User: The target is a nitroreductase family deazaflavin-dependent oxidoreductase from Alphaproteobacteria.

Target sequence: MAETSKVQPVTGTDLTLKGEEHVRVYRETNGETGHIWNGVTTLLLTFTGRKSGQQRTIAIIYTQVGDSPVIIASKGGWPTHPQWYLNLLENPDCEVQIKDRVFKARARTAESPEREAIWAECVKNWPNYDVYQSRTDRQIPVVVLDPV

Starting minibinder: QQHLTEEERQERLRRLRQLLRDLDAWYREMKAKAPDDEANDYNDYYYFVNRDRLQQMIAEAERQ

Here is the predicted structure of the unmutated complex.
């Protein structure tokens, strides 16, 4: 679907695109389907599973901050970190796909005061991050994917 | 953006609420079938994001 605006109303198709199907369709179409998802942008993150040693790919919401996409380890406000974040802590080397652009990156967790500035940008993109933070005592990590 | 008649608004609310019920059913099924924590993380991510979006759309439609 060709759009002149960044944000479009969420469709029924977007609401059913989940999990491995999102990754598959994103790859097959270079993000023509899947990059705009539920009214926000997503990227594909490929990382090494810390237990298996195998590469894994997820589709996840990102916010572009300068040259680096940023992803949020919110897990909807759940009290424990998502497994992908634990994997990136063990091996921060990863691969990012945004539309047809594929590049290697190194993940880092933003620390204060950078964290707060980036969090504010992410909230402009997906305001629910503030709700997620309110649900947990865990400081939700802000993960910057610096291209290498 | 078009303003909806009351009938159109109620139909939109019915559709959105049905999508939310479908999402809840999908989530229960996927949690029951998840083979590991990473699959659970994927299911949680998709559930919470979609649920939050549907709730936002429902709240917007209720205000119109």
């Amino acid at each position: 679907m060709a759009e002149t605006s960044k944000v479009q109303p969420v469709t029924g198709t977007d609401l059913t695109l989940k999990g491995e199907e999102h990754v598959r369709v994103y790859r097959e179409t270079n993000g023509e389907t899947g990059h705009i998802w539920n009214g926000v942008t997503t990227l594909l993150l490929t990382f090494t599973g810390r237990k298996s040693g195998q590469q894994r790919t997820i589709a996840i919401i990102y916010t572009q901050v300068g040259d680096s996409p940023v992803i949020i380890a919110s897990k909807g406000g759940w009290p424990t970190h998502p497994q992908w974040y634990l994997n990136l802590l063990e091996n921060p080397d990863c691969e990012v796909q945004i539309k047809d652009r594929v590049f290697k990156a190194r993940a880092r967790t933003a620390e204060s005061p950078e964290r707060e500035a980036i969090w504010a940008e992410c909230v402009k993109n997906w305001p629910n991050y503030d709700v997620y933070q309110s649900r947990t005592d865990r400081q939700i990590p802000v993960v910057v994917l610096d291209p290498v | 953006q078009q303003h909806l008649t009351e009938e159109e608004r109620q139909e939109r609310l019915r559709r959105l609420r049905q999508l939310l019920r479908d999402l809840d059913a999908w989530y229960r099924e996927m949690k029951a079938k998840a083979p590991d924590d990473e699959a659970n993380d994927y299911n949680d991510y998709y559930y919470f994001v979609n649920r939050d979006r549907l709730q936002q759309m429902i709240a917007e439609a209720e205000r119109q």

Expert: All structures and binding effects here come from a prediction model, so they are presumably sensible estimates, but none is measured.

User: Round 1 swaps E to L at position 38, in the binder's second helix. The glutamate forms a salt bridge with target R56, hydrogen-bonds to N87 and touches Q83. What happens?

Expert: The modelled interaction is about as strong as before. Leucine rests against target F47, R56, Q83 and W84, so nonpolar contact may offset the lost polar bonds. The starting design remains the reference, the best so far.

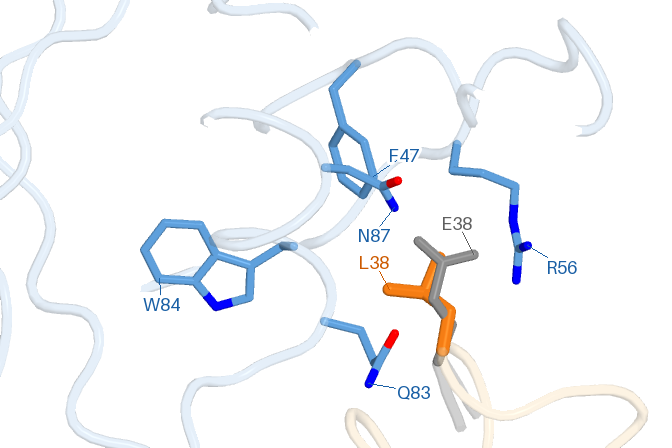
E to L at position 38 near target F47, R56 and Q83, with the old side chain gray, the new one orange and target residues blue. The close-ups each come from a single predicted structure, whose polar contacts are dashed; the text goes by what most predictions agree on, which may be fewer bonds.

User: Round 2 pairs D to E at position 44 with R to F at position 53. Binder D44 grazes target K75, while R53 lies against target V10, N38 and W126.

Expert: The pair scores level with the reference and is not kept. Binder E44 gains a salt bridge to target K75 and F53 keeps arginine's partners, but the binder shifts and loses other contacts, perhaps cancelling any gain.

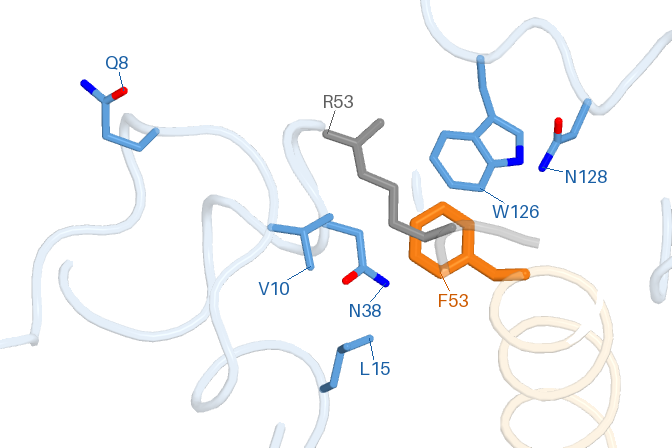
R to F at position 53, with target V10, N38 and W126.

User: Round 3 tries D to I at position 41 and V to M at position 49. The aspartate pairs with target K75, touches P82 and bonds to the Q83 backbone. The valine contacts target W37 and W126.

Expert: This is predicted to weaken binding, and the reference stays. The binder cannot be placed reliably, so any explanation is tentative: isoleucine cannot make aspartate's polar bonds, and methionine may crowd the tryptophans.

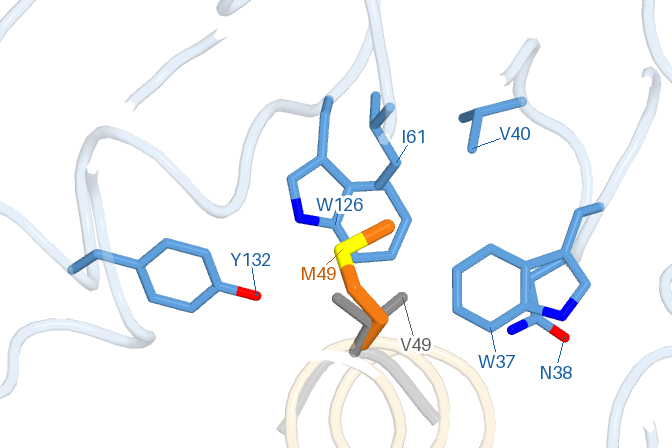
V to M at position 49, laid onto the earlier design's pose, with target W37 and W126.

User: Round 4 swaps Y to T at position 46. This tyrosine touches target K18, G19 and W37 and hydrogen-bonds to H22.

Expert: The modelled interaction gets much stronger, making this the new reference. Threonine still touches target K18 and G19 and now bonds to the G19 backbone. Binder Y42 also bonds to that backbone and reaches target V23. The smaller side chain probably lets the helix settle better.

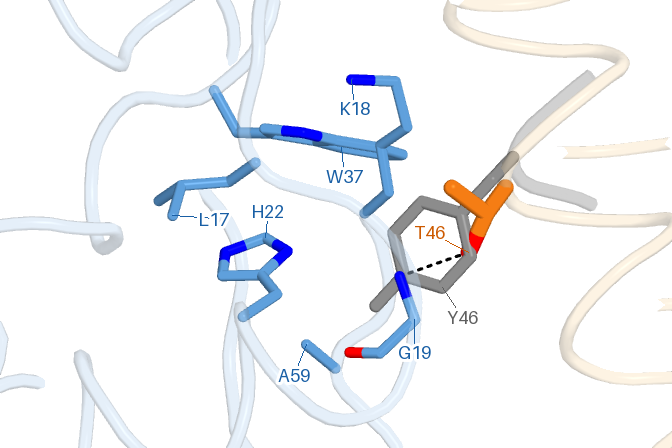
Y to T at position 46, with target K18, G19, H22 and W37.

User: In round 5, what about W to Q at position 26, where the binder's first helix leans on target K18?

Expert: It scores below the reference and is dropped. Glutamine still touches target K18, but binder L23 no longer does. A broad ring likely covers lysine's hydrocarbon stem better.

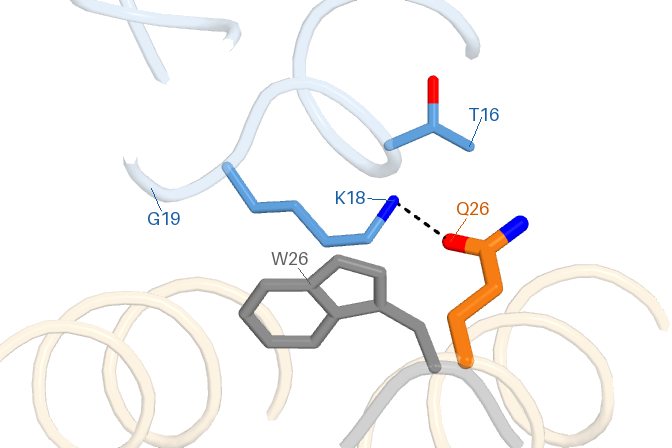
W to Q at position 26, with target T16, K18 and G19.

User: Round 6 is D to M at position 37, in the second helix, where aspartate touches target Q83.

Expert: Predicted binding weakens, so the aspartate stays. Methionine keeps that contact, while binder N50 loses a bond to the target L17 backbone. The contacts offer no clear explanation.

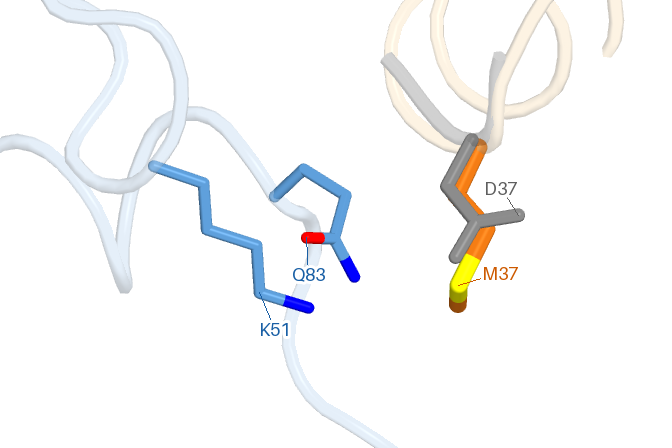
D to M at position 37, with target K51 and Q83.

User: Round 7 combines N to Y at position 43 with N to S at position 50. Binder N43 has no lasting target contact. N50 touches target W37 and bonds to target N38 and the L17 backbone.

Expert: Together they score above the reference, and both carry forward. Binder Y43 packs against target E20 and hydrogen-bonds to it, while S50 keeps only the bond to target N38. Tyrosine's longer reach may help, though neither swap is tested alone.

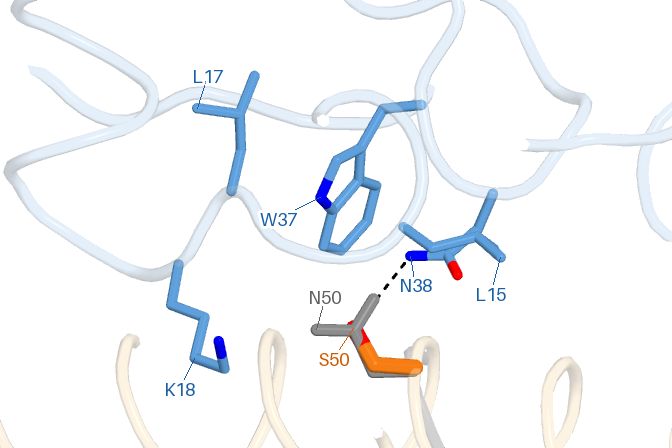
N to S at position 50, with target L17, W37 and N38.

User: Round 8 makes Y to D at position 42 and M to L at position 57. The tyrosine contacts target V23 and I58 and bonds to the G19 and A59 backbones. The methionine touches target V10 and L15.

Expert: The modelled interaction gets weaker, and neither is kept. Binder D42 only brushes target G19 and I58, and L57 retains just target L15. Aspartate seems too short, and too polar for this partly hydrophobic surface, though leucine may contribute.

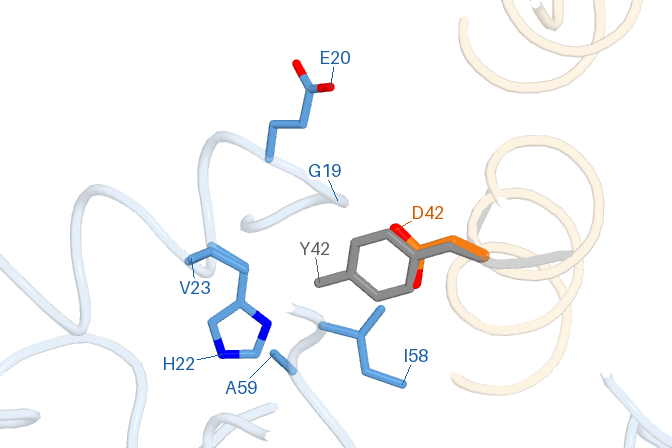
Y to D at position 42, with target G19, V23, I58 and A59.

User: Round 9 has M to A at position 30 and R to K at position 53. Binder M30 skims target E20. R53 touches target W126 and bonds to the backbone of target N38.

Expert: Predicted binding hardly changes, and the reference holds. Alanine makes no lasting contact and lysine merely touches target N38, suggesting that the lost contacts matter little.

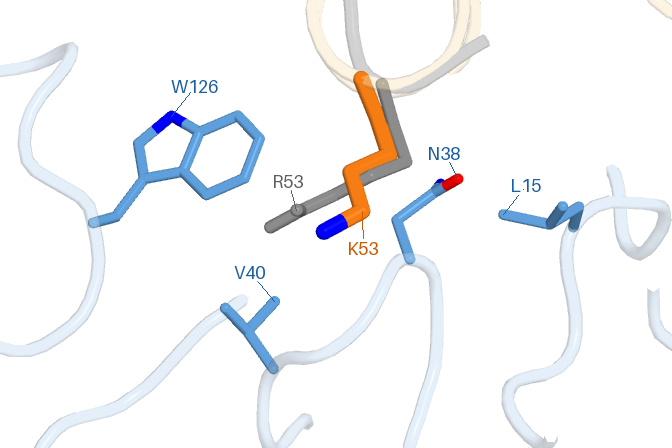
R to K at position 53, with target N38 and W126.

User: Round 10 tries L to W at position 19 and E to K at position 38. The first-helix leucine touches target L15, and the glutamate still bonds to target R56 and N87.

Expert: This scores far below the reference and is discarded. Tryptophan spreads over target G12, L15 and T16. Lysine loses both bonds and sets a positive charge beside target R56. Repulsion is plausible, but the bulky tryptophan could also cost something.

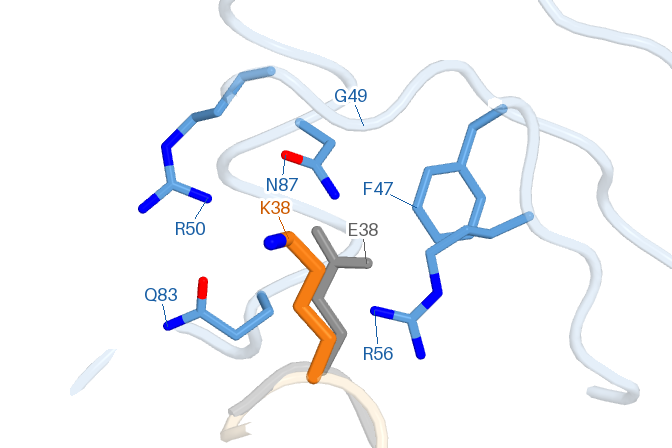
E to K at position 38, with target R56, Q83 and N87.

User: Round 11 joins E to R at position 38 with Y to D at position 42, replacing the partner of target R56 and N87 and the ring against target G19, V23, I58 and A59.

Expert: The pair is predicted to weaken binding greatly, leaving the reference unchanged. The binder shifts, its R38 scarcely meets target R56 and Q83, and D42 keeps only target I58. The drop exceeds round 8's, which shares the aspartate, again suggesting that positive charge suits position 38 poorly.

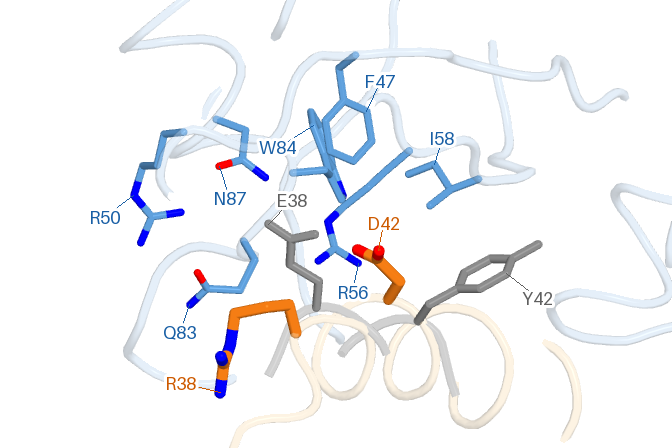
Y to D at position 42 and E to R at position 38, with target R56, I58 and Q83.

User: Round 12 swaps Q to K at position 1, which has no regular target contact, and E to P at position 38, beside target R56, Q83 and N87.

Expert: The modelled interaction weakens, so both are left behind. Lysine stays clear of the target, and proline touches only target Q83. The binder moves, and its D36 loses a salt bridge to target R56. Proline cannot replace glutamate's bonds and may distort the helix.

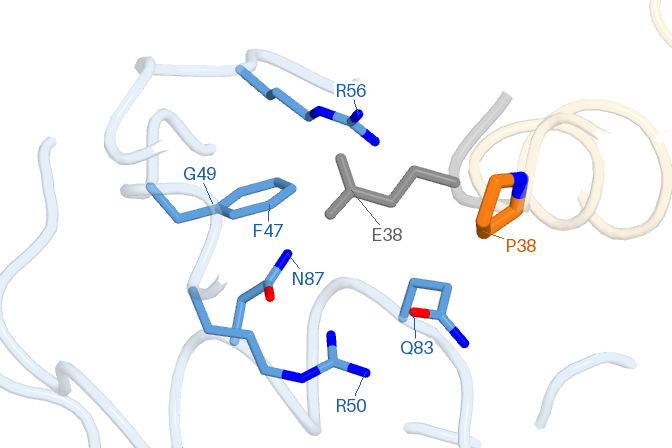
E to P at position 38, with target R56, Q83 and N87.

User: Round 13 is Y to V at position 45 plus M to I at position 57. The tyrosine lies against target W37 and I60 and bonds to the I61 backbone. The methionine contacts target V10 and L15.

Expert: The variant scores below the reference and is set aside. Valine touches only target K75, and isoleucine just grazes target L15. Losing tyrosine's ring and hydroxyl probably hurts, though both swaps shed contacts.

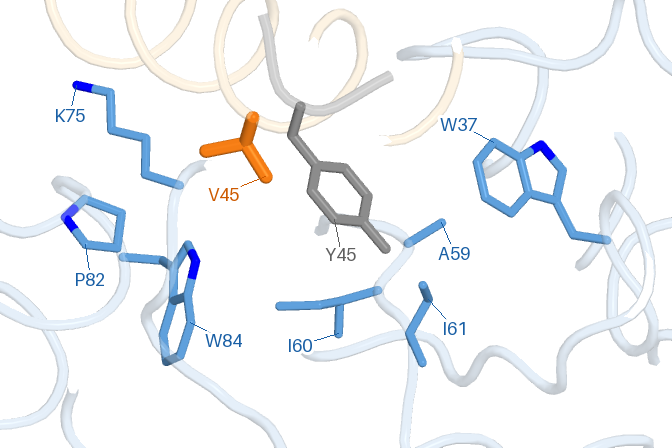
Y to V at position 45, with target W37, I60, I61 and K75.

User: Round 14 pairs E to N at position 38 with D to Y at position 44. The glutamate engages target R56, Q83 and N87, while the aspartate has no stable partner here.

Expert: These are predicted to strengthen binding, and the variant becomes the reference. Asparagine keeps all three partners, including the hydrogen bond to target N87, without the salt bridge. Tyrosine packs against target W78 and hydrogen-bonds to it. That added aromatic contact may help, but the credit cannot be divided.

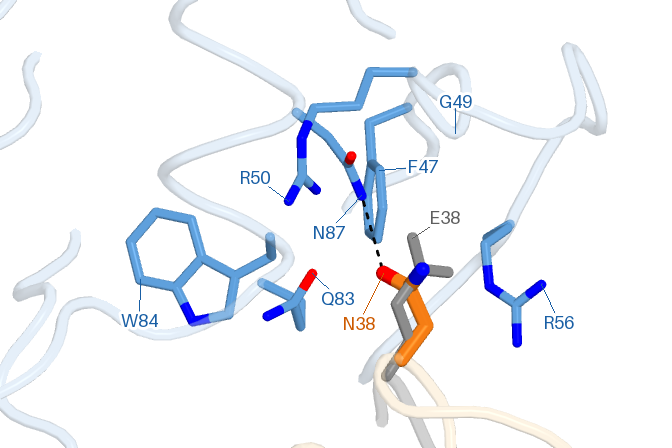
E to N at position 38, with target R56, Q83 and N87.

User: Round 15 tries N to W at position 38 and T to Q at position 46. The asparagine touches target R56 and Q83 and bonds to N87. The threonine touches target K18 and W37 and bonds to the G19 backbone.

Expert: The modelled interaction gets weaker, and the reference stands. Tryptophan adds target F47 and W84 but loses the N87 bond. Glutamine adds bonds to target H22 and the A59 backbone, while binder Y42 leaves target V23. Despite the new contacts, extra bulk at either position may spoil the fit.

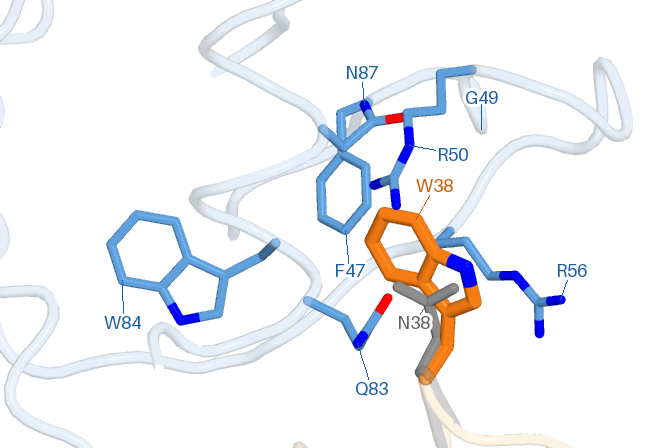
N to W at position 38, with target F47, R56, Q83, W84 and N87.

User: Round 16 combines Y to N at position 45 with D to A at position 52. The tyrosine meets target W37, I60 and I61, and the aspartate hydrogen-bonds to target N128 and Y132.

Expert: Predicted binding falls, so neither is adopted. Asparagine finds no lasting partner, and alanine only brushes target W126 and N128. Either set of lost bonds could be responsible.

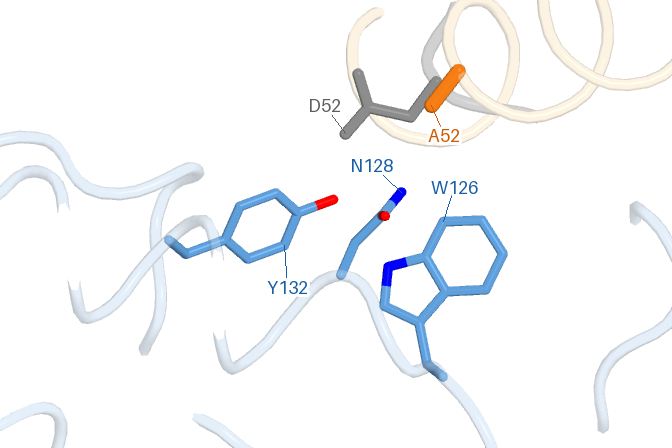
D to A at position 52, with target W126, N128 and Y132.

User: Which design is best overall, and what does this target want?

Expert: The round 14 design scores far above the start, with a confidently predicted interface. It carries binder N38, Y43, Y44, T46 and S50.

Final sequence: QQHLTEEERQERLRRLRQLLRDLDAWYREMKAKAPDDNANDYYYYTYFVSRDRLQQMIAEAERQ

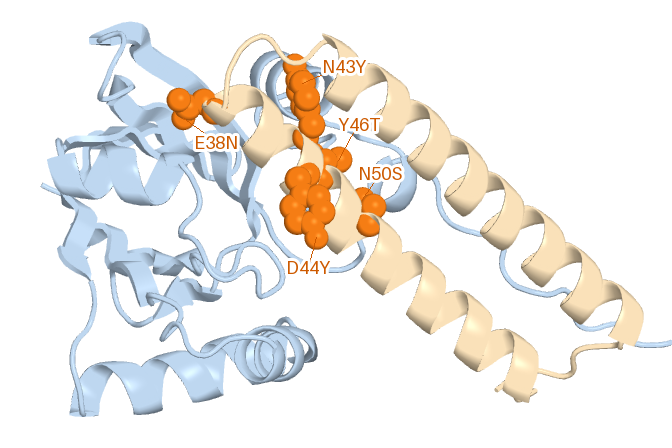
The whole final complex, with the target pale blue, the binder pale orange and side chains that differ from the start as orange spheres.

The predictions favor an interface carried by the binder's second helix. The clearest preference is small, polar threonine at position 46, bonding to the target G19 backbone. From single swaps, they also favor keeping binder W26 against target K18 and binder D37 against target Q83.

Paired swaps give less certain support to tyrosines at 42 and 45, which combine hydrophobic packing with bonds to the target backbone, and at 43 and 44, which reach target E20 and W78. They likewise favor aspartate at 41 for target K75 and at 52 for target N128 and Y132, valine at 49 against the target's tryptophans, serine at 50, and methionine at 57 against target L15.

Position 53 appears tolerant, and position 38 accommodates asparagine, glutamate or leucine. The predictions argue against positive charge or proline at 38, extra bulk at 46, and shortening the tyrosines at 42 and 45.